A binder for this site on a PIN domain protein has to deal with a chemically mixed surface. Nonpolar side chains from strands and loops lie beside lysines and the polar groups of a helix. Covering a nonpolar group releases water, but covering a polar one takes away hydrogen bonds that may need replacing.

The target sequence is: MWLLDTNVLIECNKLETRPFKKSLTFTTILSLIEFPIASKYDEISVIYPSTIHYEQSFKNAVLLREKGNPLPTIDILIGTITVEKNLILVSNDIHFKSLQKIEPRLKIINSNVYIKNIQEL

The starting binder is a nanobody (VHH) with the sequence: EVQLVESGGGLVQPGGSLTLSCAASGFAVGSYLMAWYRQAPGKKRELVAYITPEGDTNYMDSVKGRFTISRDNAKNSVYLQMNSLRAEDTAVYYCAKIAFVYQNGLYLVRAYWGQGTLVTVSS

Backbone model:
């Protein structure tokens, strides 16, 4: 099951194929705040961060800073939620590799692979 | 070895009902995305219904309200209850396990199919 970041939502919104599946395609409320147009897709399940996501994101931020690789708060939260929900992050942002180094459970695919996976369903 | 065996297909009149069964072995049905597909003669296979490990269900628009997917983890089986059958529902129905597999550095969707069971809706 997949969690889409903001840029992937924007990219998929340009497609006429609506590459989303109910109960399989997720995003966060954070990405909808950045790209509100995607709220029209009822196929997309929206995740709201909980206390455990903020607490774990703070721990991840400390580790990233120790490694000299700080990330924006939204990216740390998205990656943290992805791991906690046992999802696959869909992103083209190479900066998530820094998060993978401190959290090896983070699974990432790019938008091209996601679109192929959805079409093959 | 993953195996899926569909049963319960047959000839039925329009408006009738059938229950399809899918007996799985080699994996736990409750741990995977499970689906029913169908393929009518000369048409592409289409996704009819699916059930997630969490128990969420979804249906193609033309079968909503008529078909129900369900799962019995103790019997390791998946079912499709089909009510109010129409001629357009005539097809071979396939049970599928949908898995995410790591292949060539990527997480890909892979479907594992049964042999199918024929449903014919005619007067």
């Amino acid at each position: 099951m997949w969690l889409l970041d903001t840029n992937v939502l924007i990219e998929c919104n340009k497609l006429e194929t609506r590459p989303f599946k109910k109960s399989l395609t997720f995003t966060t409320i954070l990405s909808l705040i950045e790209f509100p147009i995607a709220s029209k897709y009822d196929e997309i399940s929206v995740i709201y961060p909980s206390t455990i996501h903020y607490e774990q994101s703070f721990k991840n931020a400390v580790l990233l800073r120790e490694k000299g690789n700080p990330l924006p708060t939204i990216d740390i939260l998205i990656g943290t939620i992805t791991v906690e929900k046992n999802l696959i992050l869909v992103s083209n942002d190479i900066h998530f590799k820094s998060l993978q180094k401190i959290e090896p459970r983070l699974k990432i695919i790019n938008s091209n692979v996601y679109i192929k996976n959805i079409q093959e369903l | 070895e993953v195996q899926l065996v569909e049963s319960g297909g047959g000839l039925v009149q329009p408006g009738g009902s059938l229950t399809l069964s899918c007996a799985a072995s080699g994996f736990a049905v409750g741990s995977y995305l499970m689906a029913w597909y169908r393929q009518a003669p000369g048409k592409k296979r289409e996704l009819v219904a699916y059930i997630t490990p969490e128990g969420d269900t979804n249906y193609m628009d033309s079968v909503k309200g008529r078909f129900t997917i369900s799962r019995d983890n103790a019997k390791n089986s998946v079912y499709l209850q089909m009510n109010s059958l129409r001629a357009e529902d005539t097809a071979v129905y396939y049970c599928a396990k949908i898995a995410f597999v790591y292949q060539n550095g990527l997480y890909l969707v892979r479907a594992y199919w049964g042999q199918g069971t024929l449903v014919t809706v005619s007067s």

All structures and binding changes described here are computational predictions, not experimental observations. Residues are numbered sequentially along each chain, not by an antibody scheme. Every mutation is in the binder, and each variant is made from and compared with the running best, initially the starting design.

## Variant 1: Y50R

Y50R, in CDR2, gives a large predicted loss. The binder's Y50 hydrogen bonds to the backbone of target K22 and rests against target L24, whereas the arginine variant cannot be placed reliably on the target. A flexible, charged chain is probably a poor substitute for a ring that both packs and positions a hydroxyl.

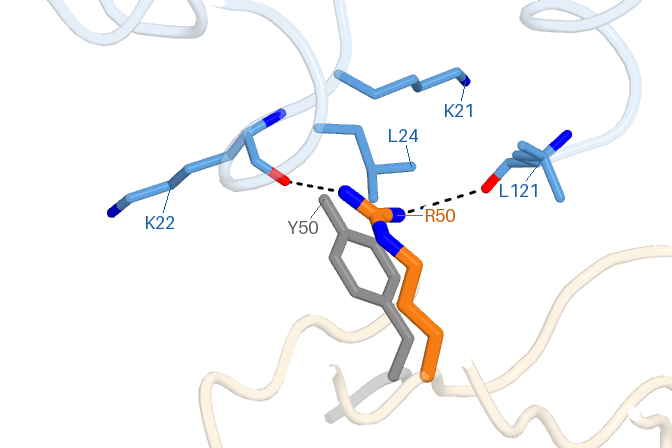
Y50R, with the old side chain in gray, the new one in orange, and target K21, K22, L24 and L121 in blue. Here and below, any dashes link polar atoms that lie close in one sampled model; the description keeps to bonds found in a majority of the models.

## Variant 2: Y107I

Y107I, in CDR3, is computed to be unfavorable. The binder's Y107 lies across target strand residues I88, K107 and I109, and its backbone hydrogen bonds to target N117. Isoleucine may be too compact to span this patch, although the modelled complex is too uncertain to show which contacts survive.

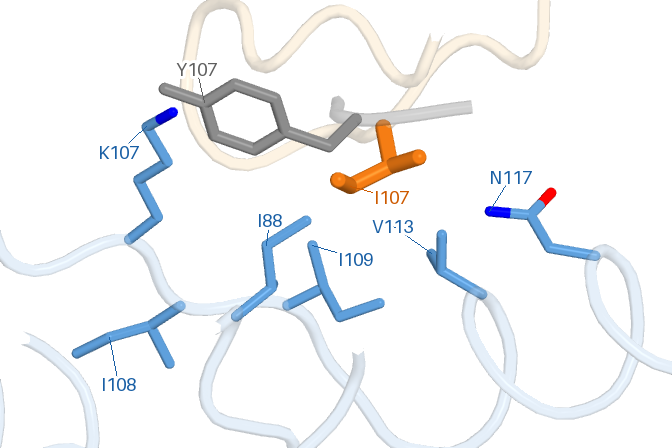
Y107I beside target I88, K107, I109 and N117.

## Variant 3: T52Y

With T52Y, in CDR2, predicted affinity falls sharply. The threonine only grazes target S23 and L24, and no dependable binding arrangement emerges with tyrosine. Light contact need not mean spare room, and the ring may be too bulky to fit beside this loop.

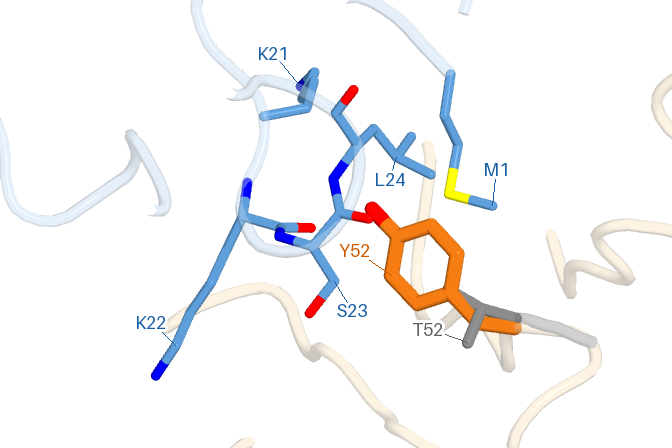
T52Y laid onto the earlier design's pose, near target K22, S23 and L24.

## Variant 4: I98Y/V109W

The CDR3 pair I98Y/V109W is expected to hurt binding greatly. In the running best, binder I98 just reaches target L121, while binder V109 sits against target W2 and N117 and makes a backbone hydrogen bond to the latter. The variant's placement is uncertain. Crowding by the larger aromatic side chains is plausible, but neither mutation can be blamed individually.

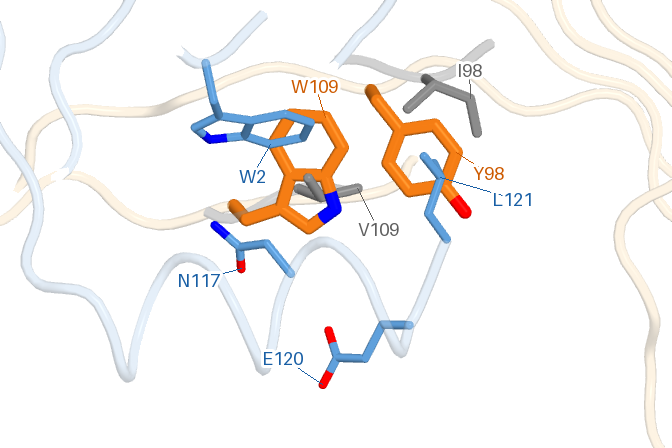
I98Y/V109W with target W2, N117, E120 and L121.

## Variant 5: V109L/A111I

The CDR3 pair V109L/A111I gives a predicted gain and becomes the running best. Binder L109 keeps the packing against target N117 and reaches target L121, but gives up the contact with target W2 and the backbone hydrogen bond. Binder I111 brushes target E120, where alanine has no lasting contact.

Meanwhile, binder Y107 loses its packing on target I88 and its backbone hydrogen bond to target N117. These contacts do not readily explain the gain, and this comparison cannot assign it to either mutation.

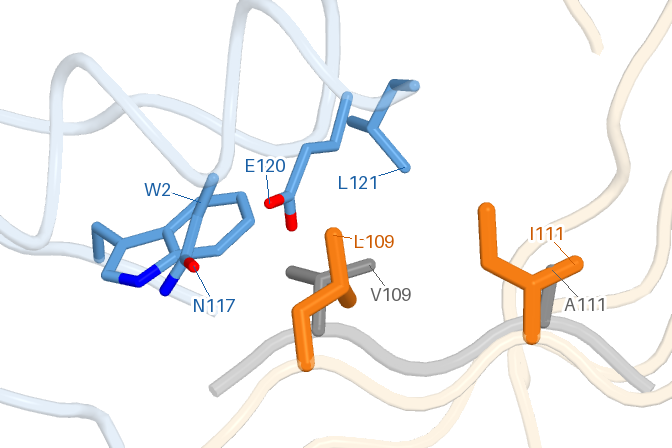
V109L/A111I with target W2, N117, E120 and L121.

## Variant 6: Y50K

With Y50K, computed binding goes down steeply. Lysine replaces the tyrosine that bonds to the backbone of target K22 and covers target L24, and no reliable complex results. As with arginine, loss of the ring is a likely cause, and positive charge near the target's lysines may add to it.

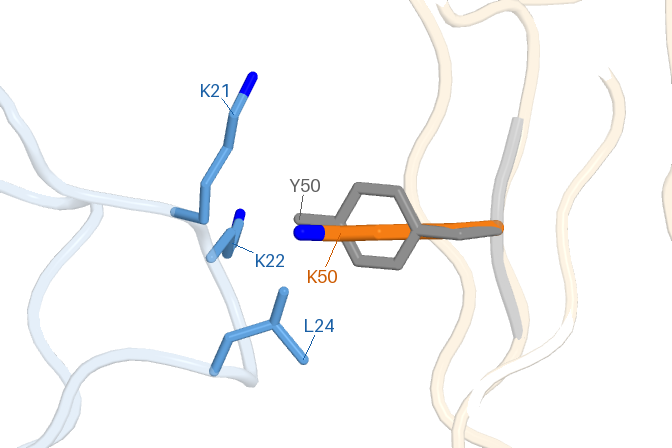
Y50K laid onto the earlier design's pose, near target K21, K22 and L24.

## Variant 7: Y50D

Y50D is computed to be strongly unfavorable. Aspartate could in principle complement target K21 and K22, yet this variant also lacks a trustworthy placement. Since either charge fares badly, the likelier problem is the missing tyrosine, with its reach to the target backbone and its packing on target L24.

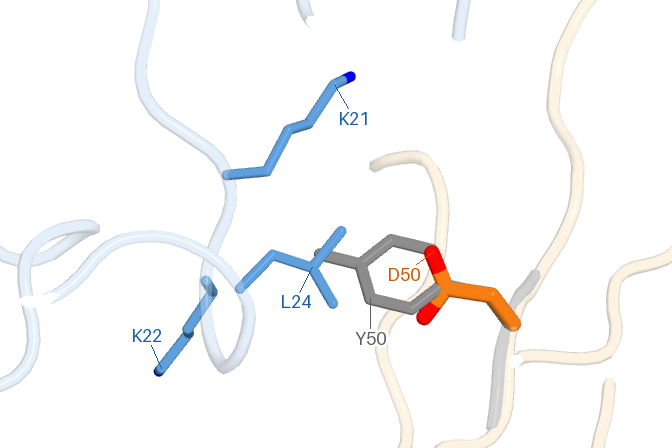
Y50D laid onto the earlier design's pose, near target K21, K22 and L24.

## Variant 8: I111L

I111L brings a predicted loss. The binder's isoleucine makes glancing contact with target E120, and leucine makes no persistent contact at all. So small a difference hardly explains the result. Isoleucine branches at the beta carbon, next to the backbone, and might help hold CDR3 in shape.

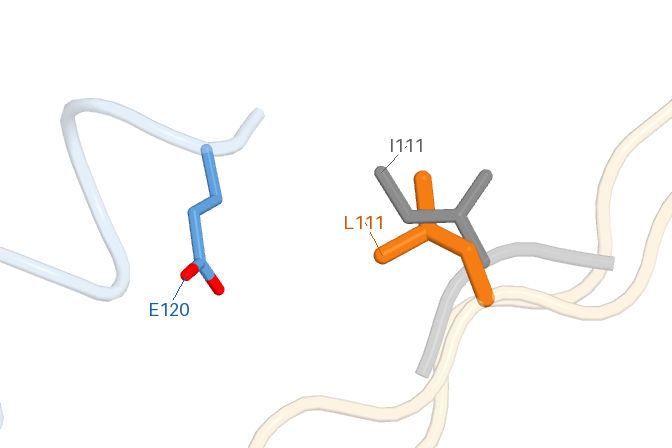
I111L beside target E120.

## Variant 9: F100I

With F100I, in CDR3, predicted affinity rises, and the mutation is carried forward. In the running best, binder F100 rests on target I88, whereas isoleucine contacts target M1 and W2 as well. Binder L109 also gains packing on target W2 and a backbone hydrogen bond to target N117. The smaller, branched side chain seems to fit this nonpolar cluster better, perhaps letting the rest of the loop settle against the target.

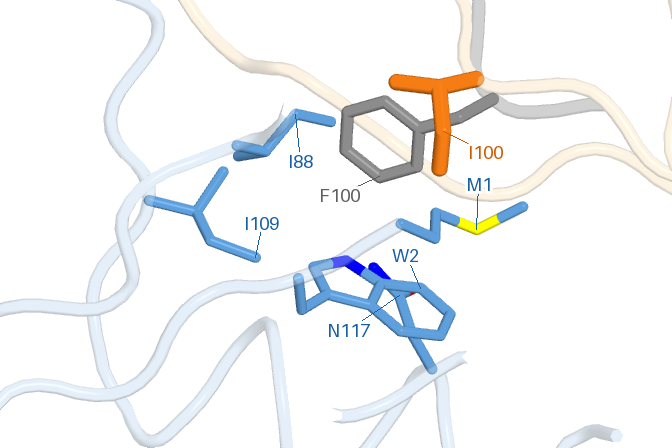
F100I among target M1, W2, I88, I109 and N117.

## Variant 10: L109N

L109N leaves computed binding about the same, so the running best keeps leucine. Asparagine gives up packing on target W2 and L121 but retains the contacts with target N117, and it adds hydrogen bonds to that residue's backbone and to target E120. Binder Y107 regains its packing on target I88 and its backbone bond to target N117. The new interactions may only repay the lost packing and the cost of removing water from an amide.

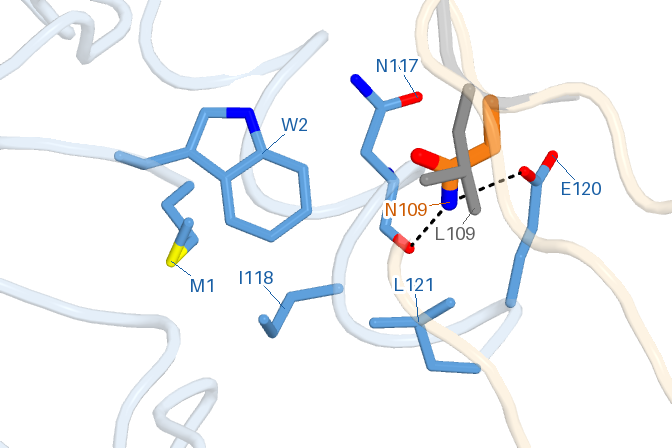
L109N with target W2, N117, E120 and L121.

## Variant 11: L109V

L109V is computed to be favorable, and this return to the starting residue joins I100 and I111 in the running best. Valine keeps the contacts with target W2 and N117, including the backbone hydrogen bond, and trades target L121 for E120. Binder Y107 again recovers its packing on target I88 and its backbone bond to target N117.

Asparagine allows the same recovery without a predicted gain. Valine's advantage may therefore lie in accommodating binder Y107 while still covering target W2.

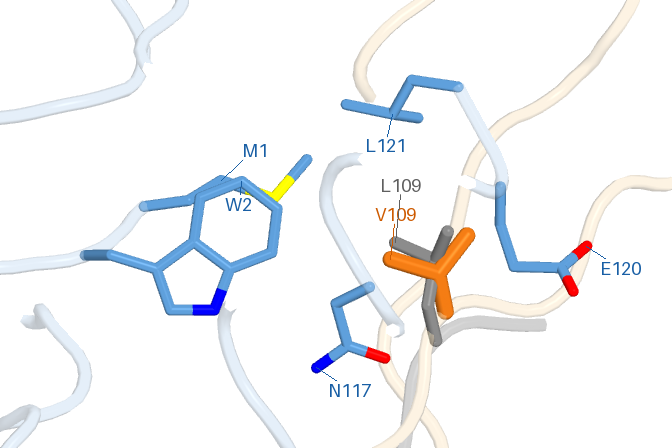
L109V with target W2, N117, E120 and L121.

## Variant 12: N58Q

N58Q, in CDR2, is predicted to be roughly neutral and is not kept. In the running best, binder N58 lies against target K22 and hydrogen bonds to its backbone and to target S23. The longer glutamine loses only the bond to the K22 backbone, which suggests that this bond adds little on balance.

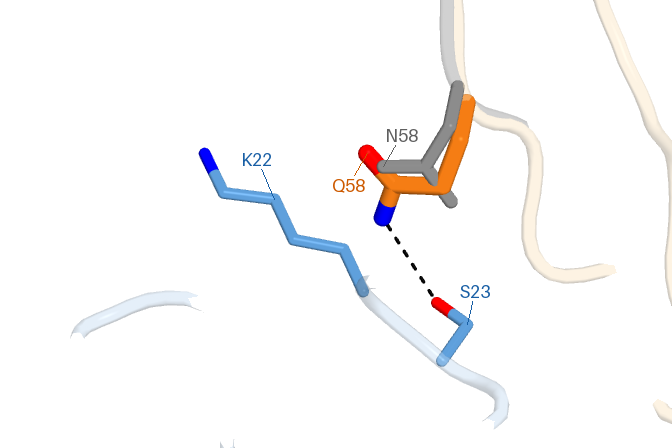
N58Q beside target K22 and S23.

## Variant 13: T52I

With T52I, predicted affinity is essentially unchanged, and threonine stays. Isoleucine turns light contact with target S23 and L24 into firmer packing on S23. Unlike tyrosine, it shares threonine's beta-branched shape and appears to fit, but covering a small polar residue probably offers little hydrophobic benefit.

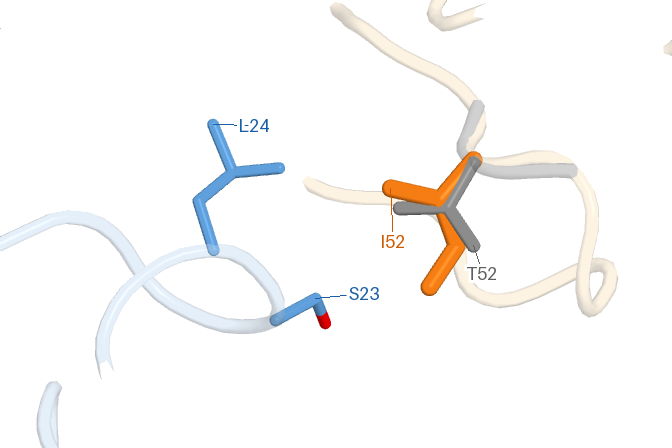
T52I beside target S23 and L24.

## Variant 14: Y50V

Y50V produces a large predicted loss. Valine holds no stable contact with the target, so the bond to the backbone of target K22 and the packing on target L24 disappear. Binder Y37 also loses target L121, and binder N58 loses its hydrogen bond to target S23. Nonpolar character alone appears insufficient, and tyrosine may help to seat other parts of the interface.

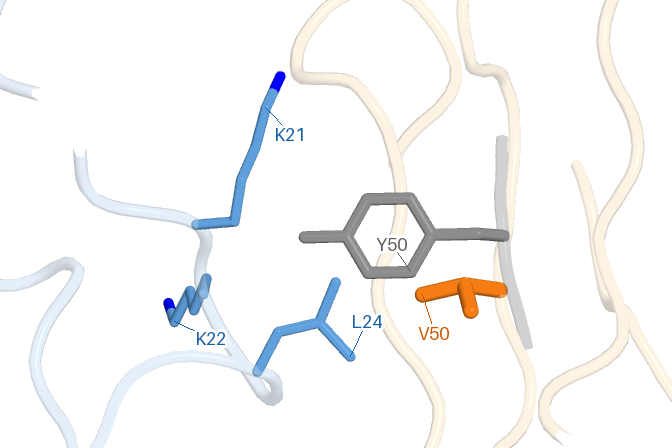
Y50V near target K21, K22 and L24.

## Variant 15: I98L

I98L is expected to hurt binding. Binder I98 sits against target L121 in the running best, and leucine does too, so the contacts do not account for the difference. The two isomers branch at different carbons, which could affect local fit or the shape of CDR3.

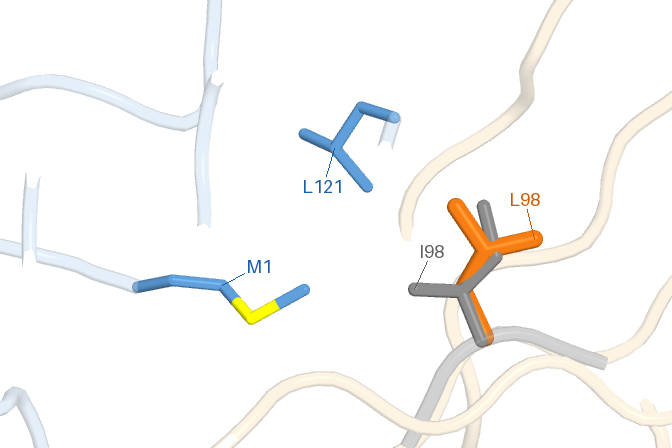
I98L with target M1 and L121.

## Variant 16: I98Y/I111H

With I98Y/I111H, computed binding drops far below that of the running best. The tyrosine still contacts target L121, and the histidine skims target L121 as well as E120. Farther away, binder N58 loses its hydrogen bonds to target K22 and S23, and binder Y107 loses target I88, suggesting that the binder shifts. Both variants containing I98Y fare badly, but neither tests it alone.

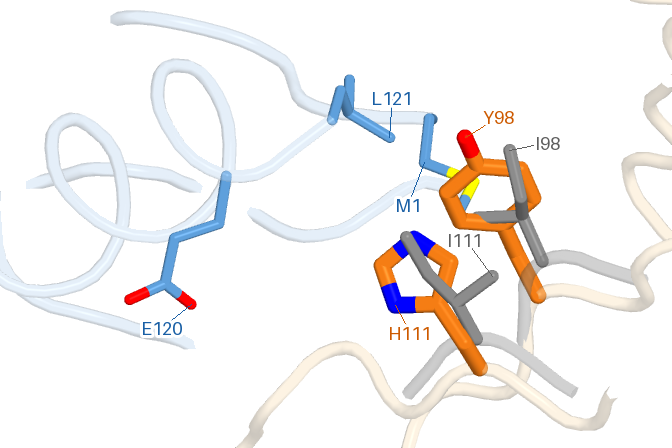
I98Y/I111H with target M1, E120 and L121.

## Variant 17: L106M

L106M, in CDR3, makes no appreciable difference to predicted affinity, and leucine is retained. Either side chain lies against V113 on the target helix, which seems to accept both of these similarly sized nonpolar partners.

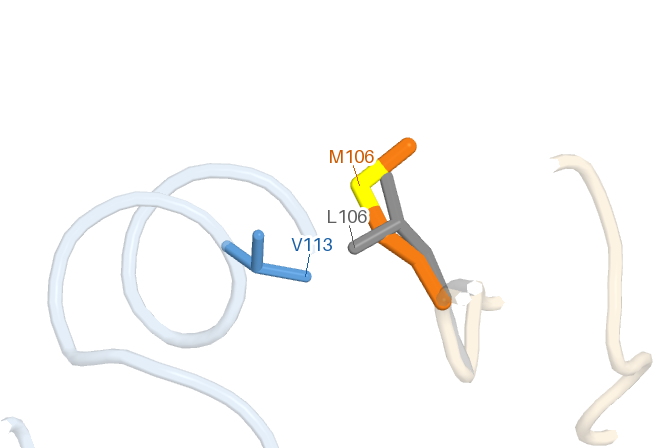
L106M beside target V113.

## What the target wants

The best design overall is variant 11, which differs from the start by F100I/A111I. It shows a large predicted gain over the starting design, and its interface is modelled with confidence.

Its sequence is: EVQLVESGGGLVQPGGSLTLSCAASGFAVGSYLMAWYRQAPGKKRELVAYITPEGDTNYMDSVKGRFTISRDNAKNSVYLQMNSLRAEDTAVYYCAKIAIVYQNGLYLVRIYWGQGTLVTVSS

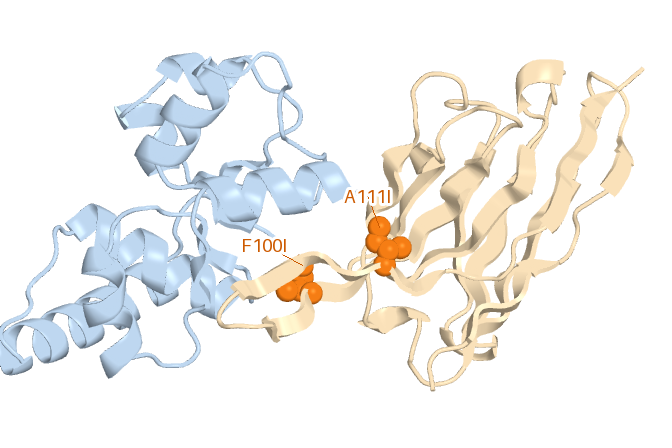
The whole final complex, with the target in pale blue, the binder in pale orange and the F100I/A111I side chains as orange spheres.

At the target loop from K22 to L24, the predictions strongly favor tyrosine at binder position 50, where it combines ring packing with a hydrogen bond to the target backbone. Binder position 58 accepts either amide side chain, and position 52 accepts threonine or isoleucine. Binder L33 covers target M1 and L24, and binder Y37 meets target L121, although neither is varied here. Binder K64 lies near the like-charged target K22, with untested consequences.

In CDR3, the predictions favor tyrosine at binder position 107 to span the target strands, and leucine or methionine at 106 against the helix. Elsewhere in this loop they favor compact, beta-branched nonpolar residues: I98 against target L121, I100 against target M1 and I88, and V109 against target W2, N117 and E120. Backbone hydrogen bonds from binder Y107 and V109 to target N117 accompany this packing. Isoleucine is also preferred to leucine at binder position 111, despite little direct contact.

The predictions argue against charged or small replacements for binder Y50, a bulky ring at 52, leucine at 98, and the paired aromatic substitutions tried at 98 with 109 or 111. Within this series, they appear to reward a close match of shape more than added bulk or extra hydrogen bonds.